The target was an anti-anti-sigma factor, or possibly one domain of it.

Target sequence: MQPFFEIRIVDAPTRIVITLVGELDFPARVQATPSLALLAIAGRDLTFDMTFVTFMDAAGLRLLQSVRRQVLAGGGTVEARGIQPPVRRVLELTGTDVQFPLRTLHALPGA

The site combined a strand running from target F4 to A12 with a helical surface bearing F26, P27 and V30 through S35. Nearby lay target S66 and the arginines R29, R62 and R69.

Starting binder: MREKVVYIRLTREDFWEGIKAYLDIMNIEEAREFVEDIKEDYPDRIEEFKRIIRRQIEKYKKRPDSERKRERLELLEDILKELEELE

Structure prediction before any mutation:
């Protein structure tokens, strides 16, 4: 019962906020995808809060991209916040930083 | 009023159960990415992944015929082929 990765989801009418905690890698992707598939996210406004993500590799990036594709397919939006330097480096090296706008800081609805 | 808060905690002890659950729901694009991730990050454990996939194939073969069964079997068999060097 020692978690290596945690996900906290606040699903409100106006916005979904997904907070990711730990290392965003293959085990995280594999185990999180079924749970995230239960969310009705197409066409929603979604924020990834990555303040507590300390590491990300290619498999972790694919998880973020898969969620993004679902949101955009319905005309929704995706943003990220709290990107730490190791994660930012991966986004920049892969050329995917533009997929997760990093300059917008929003207060969480109802936080 | 529809605010929901969900907490998901992942443990290393549940890794293979997570793999089985993912195999049940992944689409074709995700299957392709799954194979690439295994080859890149777990090249020395490919036989473990193949064993689990074969078990899932056998489970689906026992289910009544349906469109979903056929689609799942085709996807799982394609993954298995990609992980086998001979196919």
């Amino acid at each position: 019962m020692q978690p290596f990765f945690e996900i906290r989801i606040v699903d409100a009418p106006t916005r979904i906020v997904i907070t990711l905690v730990g290392e965003l890698d293959f085990p995280a992707r594999v185990q999180a995808t079924p749970s995230l598939a239960l969310l009705a996210i197409a066409g929603r406004d979604l924020t990834f809060d990555m303040t507590f993500v300390t590491f990300m590799d290619a498999a972790g990036l694919r998880l973020l991209q898969s969620v993004r594709r679902q949101v955009l397919a319905g005309g929704g939006t995706v943003e990220a916040r709290g990107i730490q330097p190791p994660v930012r480096r991966v986004l920049e090296l892969t050329g995917t930083d533009v997929q997760f706008p990093l300059r917008t800081l929003h207060a969480l609805p109802g936080a | 009023m529809r605010e929901k808060v969900v907490y998901i905690r992942l443990t290393r002890e549940d890794f293979w159960e997570g793999i089985k659950a993912y195999l049940d729901i992944m689409n074709i694009e995700e299957a392709r990415e799954f194979v690439e991730d295994i080859k890149e990050d777990y090249p020395d454990r490919i036989e473990e992944f193949k064993r689990i996939i074969r078990r899932q194939i056998e489970k689906y073969k026992k289910r009544p015929d349906s469109e979903r069964k056929r689609e799942r079997l085709e996807l799982l068999e394609d993954i298995l082929k990609e992980l086998e060097e001979l196919e």

The binder paired its first strand with the target's and laid two helices across the adjoining surface. All structures and binding effects reported here were computed, and none was measured. Each design was compared with the parent sequence, meaning the best one so far, and mutations always refer to the binder.

The first design combined R12->Q and F15->Y. R12 had rested against target F4, and F15 against target F26 and P27. Against the parent sequence, predicted binding came out worse. No reliable pose emerged. A hydroxyl may have been unwelcome on that nonpolar patch, but the loss of the arginine could equally have mattered.

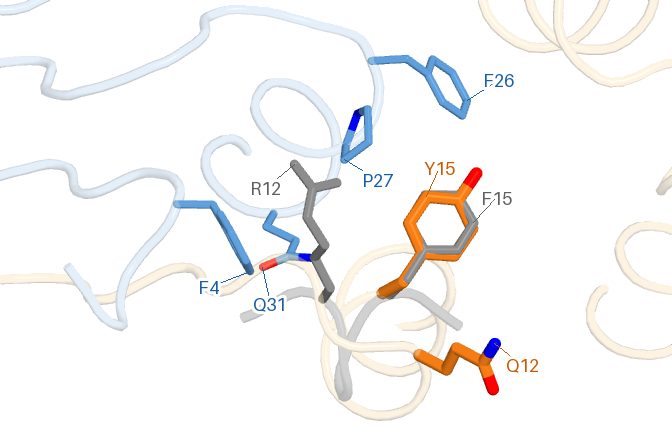
F15->Y and R12->Q near target F4, F26, P27 and Q31, with old side chains gray, new ones orange and target residues blue. Throughout, dashed lines are the polar contacts of just the one model drawn; the text counts only contacts that most of the models share.

I8->L and L10->K both altered the binder's strand. I8 had touched target I7 and S35, while L10 sat among target F4, F5, A28, Q31 and A32. After these mutations, predicted affinity was lower. The complex could not be placed with confidence. Putting a charge in the largely nonpolar surroundings of position 10 was a plausible cost, though it was not tested alone.

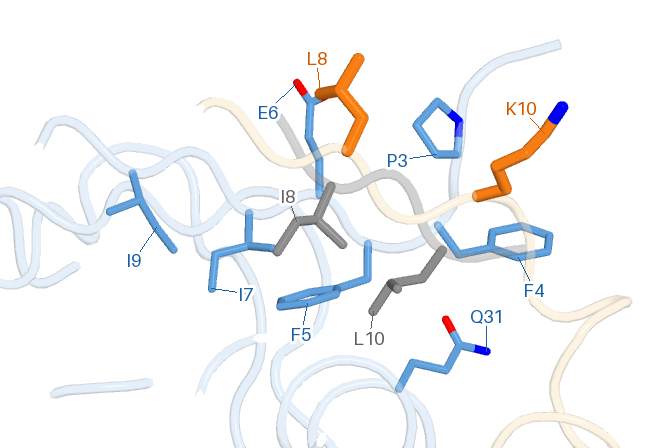
L10->K and I8->L beside target F4, F5, I7 and Q31.

D14->E lengthened an acidic loop residue that had only grazed target Q31. The change loosened the binder's modelled hold. No dependable pose was obtained, and so slight an original contact did not explain the result.

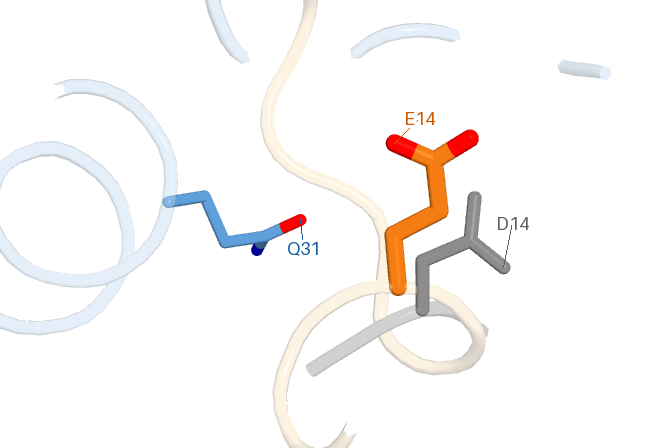
D14->E near target Q31, with the variant laid onto the earlier pose.

Next came D14->A, Y22->F and E29->Q together. D14 had brushed target Q31, Y22 had hydrogen-bonded to target R29 while lying on V30 and T33, and E29 had formed a salt bridge with target R69. Computed binding was far better, and this design became the parent sequence.

F22 kept the packing without the hydrogen bond, and A14 and Q29 only skimmed their former partners. Removing polar groups that are costly to strip of water may have helped, but the contacts showed no clear gain, and no single mutation could be credited.

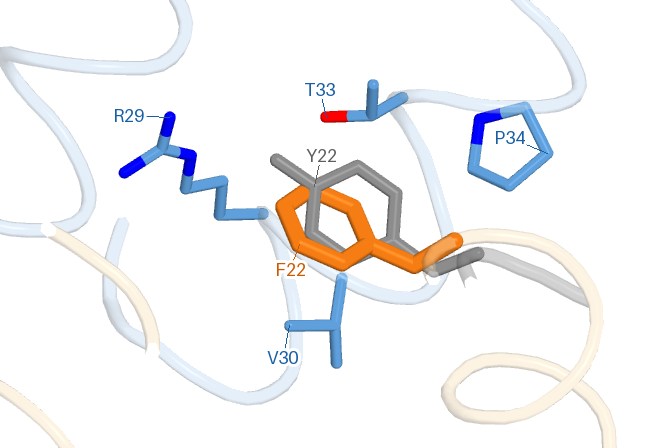
Y22->F among target R29, V30, T33 and P34.

E30->L replaced a glutamate that had hydrogen-bonded to target S66. Afterward, the expected affinity was much lower. Leucine made only faint contact with target R29, and binder T11 lost a backbone hydrogen bond to target Q31. This polar, arginine-rich area probably suited a carboxylate better than a hydrocarbon.

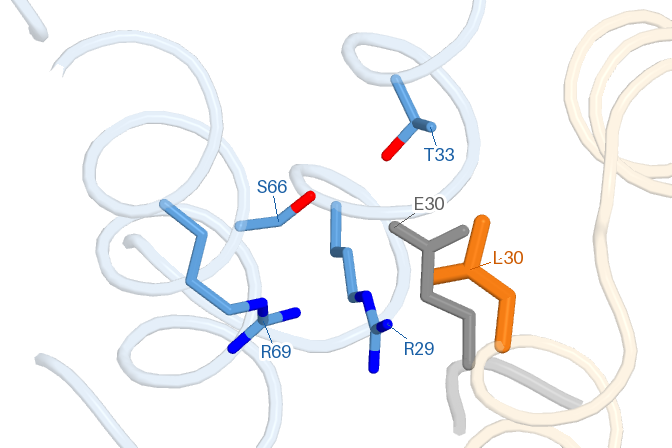
E30->L near target R29, T33, S66 and R69.

R2->E, E30->F and D37->N were made together. R2 had lightly touched target D11 and P13, E30 had bonded to target S66, and D37 had lain on target F26 with a salt bridge to R62. The predicted effect was a far looser hold. There was no trustworthy pose. Removing two acids that faced the target's arginines was a likely cause, consistent with E30->L, although the three effects were not separated.

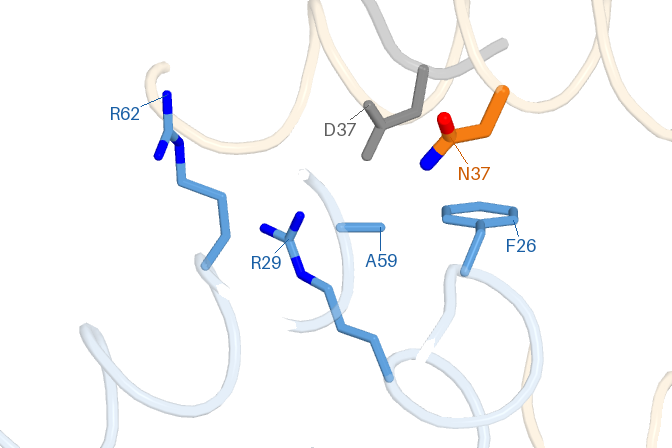
D37->N beside target F26, R29, A59 and R62.

G18->S added a side chain in the first helix, where glycine had just reached target V30, Q31 and P34. Relative to the parent sequence, modelled binding was worse. Serine pressed on target Q31 and binder T11 met target M1, but binder I19 lost target F26. Even a small side chain may have kept the helix from seating closely.

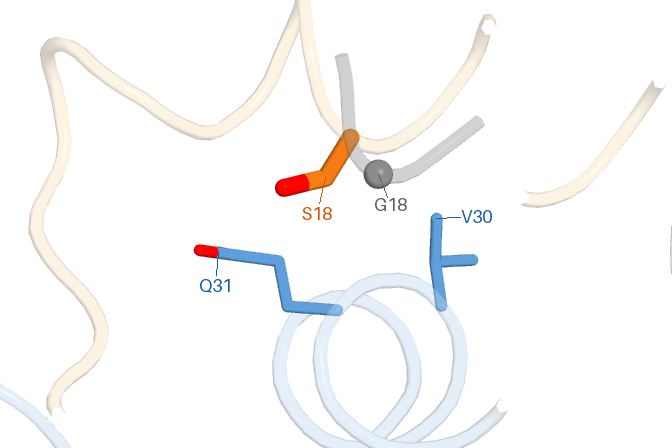
G18->S beside target V30 and Q31.

The next design carried I8->V and A14->K. I8 had made a backbone hydrogen bond to target I7 and touched S35, while A14 was in marginal contact with target Q31. Predicted affinity stayed about the same, and the parent sequence was retained. Valine, also β-branched and suited to strands, kept the backbone bond and packed on target I7 and S35. Lysine remained peripheral.

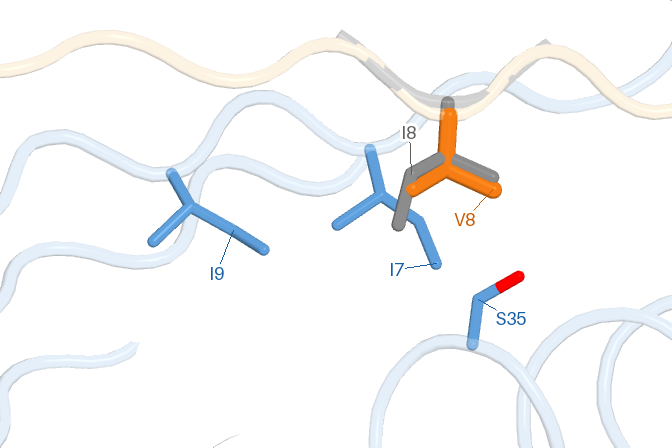
I8->V near target I7, I9 and S35.

L10->I rearranged the side chain lying among target F4, F5, A28, Q31 and A32. The computed hold was neither tighter nor looser, so leucine stayed. Isoleucine preserved those contacts and the backbone bonds to target F4 and F5, suggesting that branching mattered little here.

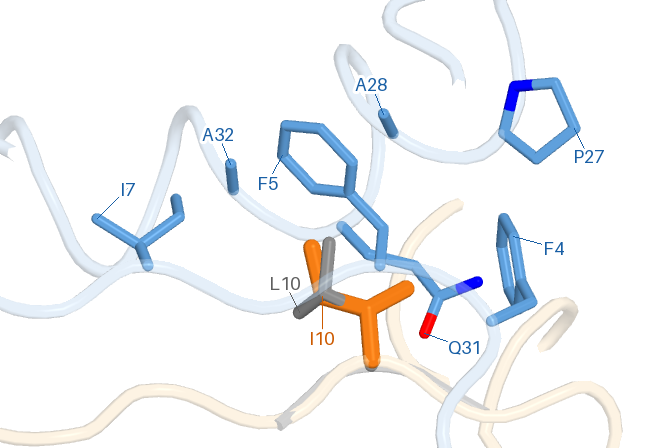
L10->I among target F4, F5, A28, Q31 and A32.

E3->Y and A14->H introduced rings at two loop positions. E3 had rested on target A12, and A14 had grazed target Q31. Predicted binding was worse than the parent's. Neither ring found a new partner, while binder R9 lost target P3 and binder L10 lost target A28. The added bulk may have disturbed the strand's fit.

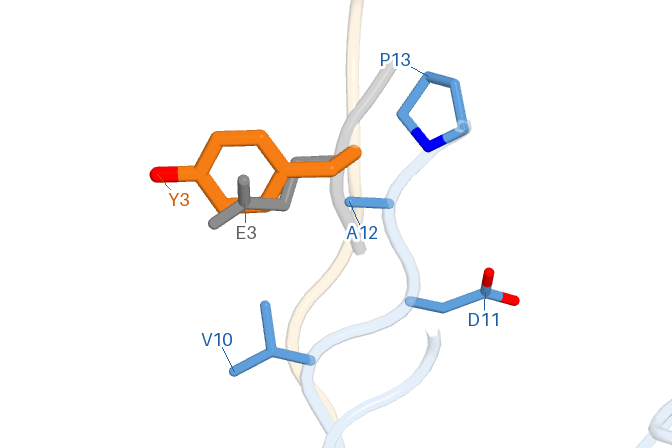
E3->Y near target V10, D11, A12 and P13.

R9->K was paired with A21->V. R9 had packed on target P3 and E6, forming a salt bridge with the latter, and A21 had sat against target P34. After these mutations, modelled affinity was much lower. No convincing pose was found. Valine is bulkier and less favorable in helices than alanine and may have crowded the proline, but the lysine's part remained unknown.

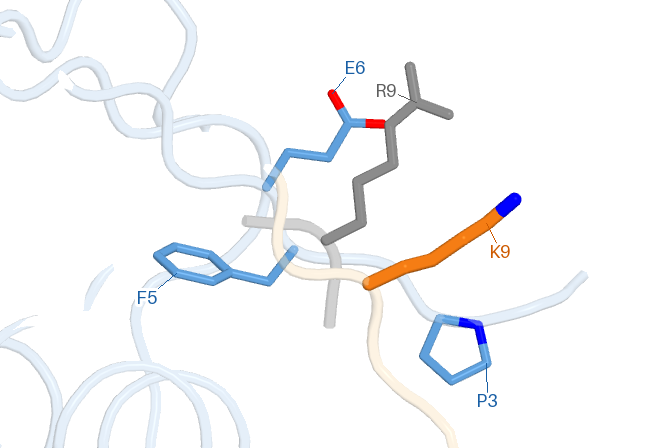
R9->K beside target P3, F5 and E6.

R9->S and I19->V shortened two side chains. R9 had contacted target P3 and bridged to E6, and I19 had covered target F26 and V30. The predicted hold was tighter, and both mutations entered the parent sequence. S9 retained only target P3, and V19 only target V30. The salt bridge therefore appeared dispensable, but the reduced contacts did not explain the gain or show which mutation produced it.

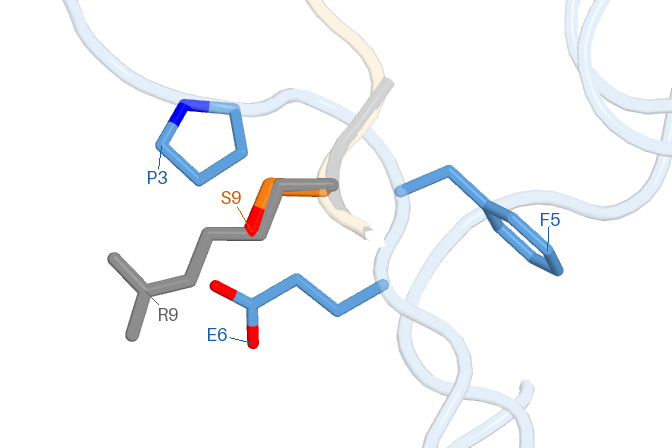
R9->S beside target P3, F5 and E6.

R2->K and L10->N followed. R2 had brushed target D11, while L10 had backbone bonds to target F4 and F5 and packed on both, as well as on A28 and Q31. Computed binding was roughly equivalent, and neither mutation was kept.

The pose shifted, however. N10 touched only target F4, K2 made a backbone bond to target D11, and binder K4 switched from target D11 to I9. The strand seemed to have slipped by two residues into a pairing that made up for the lost contacts.

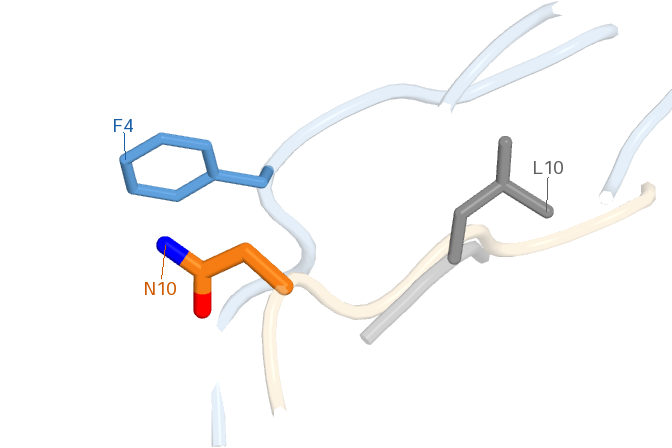
L10->N near target F4, with the old binder laid onto the new pose.

L10->I was then tried in the updated parent sequence, where leucine still met target F4, F5, A28 and Q31. Expected affinity was essentially unchanged, and leucine was retained. Isoleucine again reproduced the local contacts. Elsewhere, binder F22 gained target R29 while binder F15 and F34 lost target V30, apparently with little net effect.

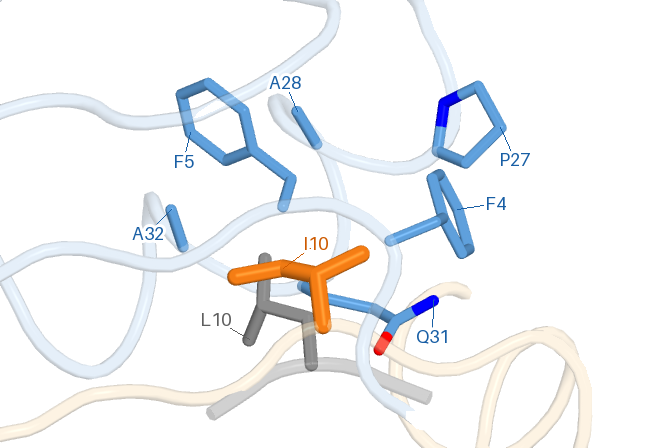
L10->I among target F4, F5, P27, A28 and Q31.

L10->Y placed an aromatic ring at that same position, between the target's F4 and F5 and its A28 and Q31. The modelled hold became far tighter, and this design became the parent sequence.

Y10 kept the backbone bonds, packed on target F4, F5, I7, Q31 and A32, and hydrogen-bonded to target S35. Binder V5 also gained target V10, and binder S9 bonded to target E6. Tyrosine probably filled the space between the target's strand and helix more fully than leucine or isoleucine, with a polar partner for its hydroxyl.

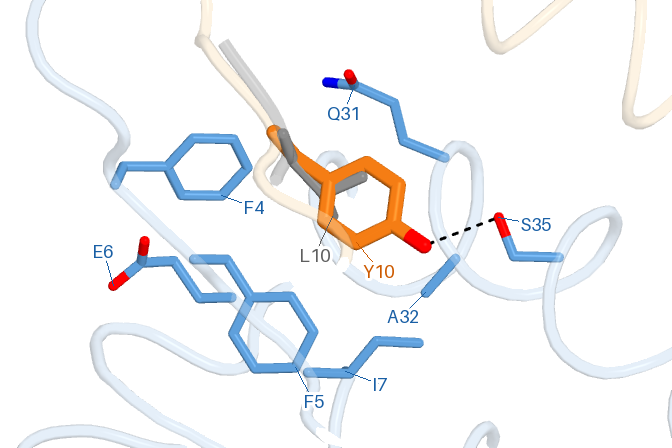
L10->Y among target F4, F5, I7, Q31, A32 and S35.

I8->G and F15->I came next. I8 had packed on target I7 and paired with its backbone, and F15 had spanned target F26, P27 and V30. Against the parent sequence, predicted binding was worse. G8 kept only the backbone bond, I15 no longer reached target V30, and binder V5 and S9 lost packing contacts. A more flexible strand and a smaller hydrophobic surface could each have contributed.

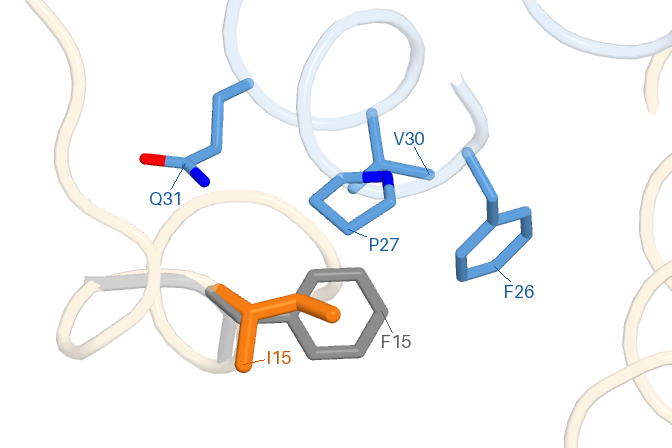
F15->I near target F26, P27, V30 and Q31.

Y7->R was combined with I8->G. Y7 had lain along target R8 and hydrogen-bonded to it, while I8 had paired with target I7. After these mutations, computed affinity was lower. The pose shifted, with R7 forming a salt bridge to target E6 and G8 bonding to target F5. Lost packing, or repulsion between the new arginine and target R8, may have dislodged the strand.

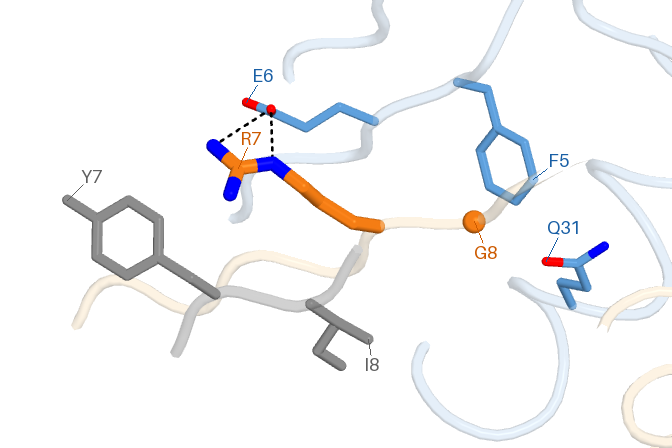
I8->G and Y7->R near target F5, E6 and Q31, with the old binder laid onto the new pose.

Y10->N was made with K50->A. Y10 had been lodged between the target's strand and helix, bonded to target S35, whereas K50 had no consistent target contact. The predicted hold was far looser. N10 touched only target F4, A50 stayed off the interface, and the strand slipped again. Losing tyrosine was the likelier cause. Asparagine had roughly matched leucine in an earlier pair of mutations, but here it replaced a more extensive anchor.

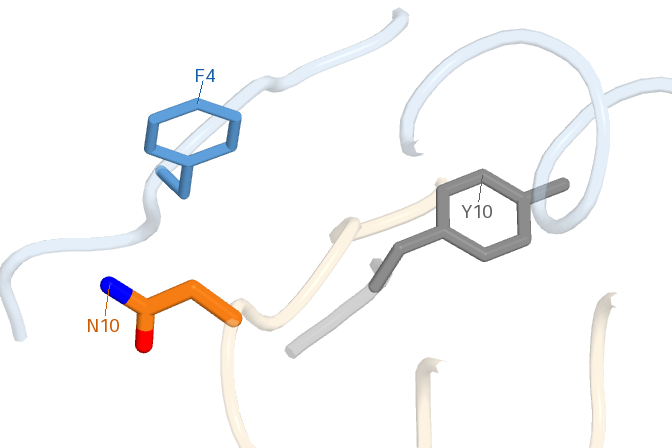
Y10->N near target F4, with the old binder laid onto the new pose.

R2->K, K4->V and F15->I were tried together. R2 had grazed target D11, K4 had bonded to that residue's backbone, and F15 had covered target F26, P27 and V30. Modelled binding came out worse. K2 stayed peripheral and V4 kept the backbone bond, but I15 again missed target V30, and binder V5 lost target V10. This suggested a preference for phenylalanine at 15, although that mutation was never isolated.

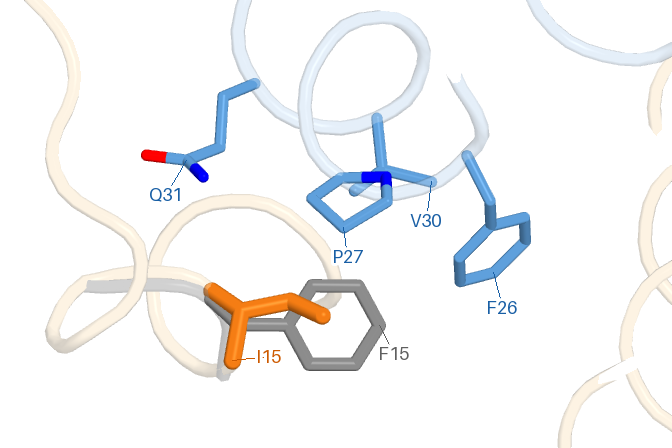
F15->I beside target F26, P27, V30 and Q31.

The best design overall was the one produced by L10->Y, which also carried R9->S, D14->A, I19->V, Y22->F and E29->Q. Its interface was modelled with confidence, and its predicted binding was far better than the starting binder's.

Final binder: MREKVVYISYTREAFWEGVKAFLDIMNIQEAREFVEDIKEDYPDRIEEFKRIIRRQIEKYKKRPDSERKRERLELLEDILKELEELE

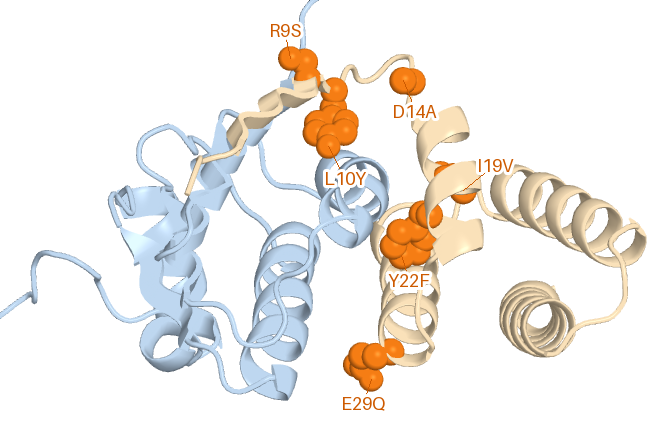
The final complex, with the target pale blue, the binder pale orange and side chains that differ from the start as orange spheres.

The predictions favored a binder strand paired through positions 4, 6, 8 and 10 with target D11, I9, I7, F5 and F4. The clearest single gain was tyrosine at 10, packing between the target's strand and helix and bonding to target S35. Isoleucine or valine suited position 8, while both designs with glycine there fared worse.

On the helical surface, they favored nonpolar cover for target F26, P27, V30, T33 and P34, supplied by binder F15, V19, F22, I25 and F34. Small residues appeared preferable at the close approaches, with glycine at 18 and, less certainly, alanine at 21.

Toward target S66, R29, R62 and R69, the predictions favored keeping binder E30 within an acidic face that included E33, E36 and D37. Not every salt bridge was needed, since those from binder positions 9 and 29 were given up in designs that improved. The mutations to avoid, by these predictions, were hydrophobic residues at 30, serine at 18, glutamate at 14 and, on evidence from combined mutations, replacements for F15 or Y10.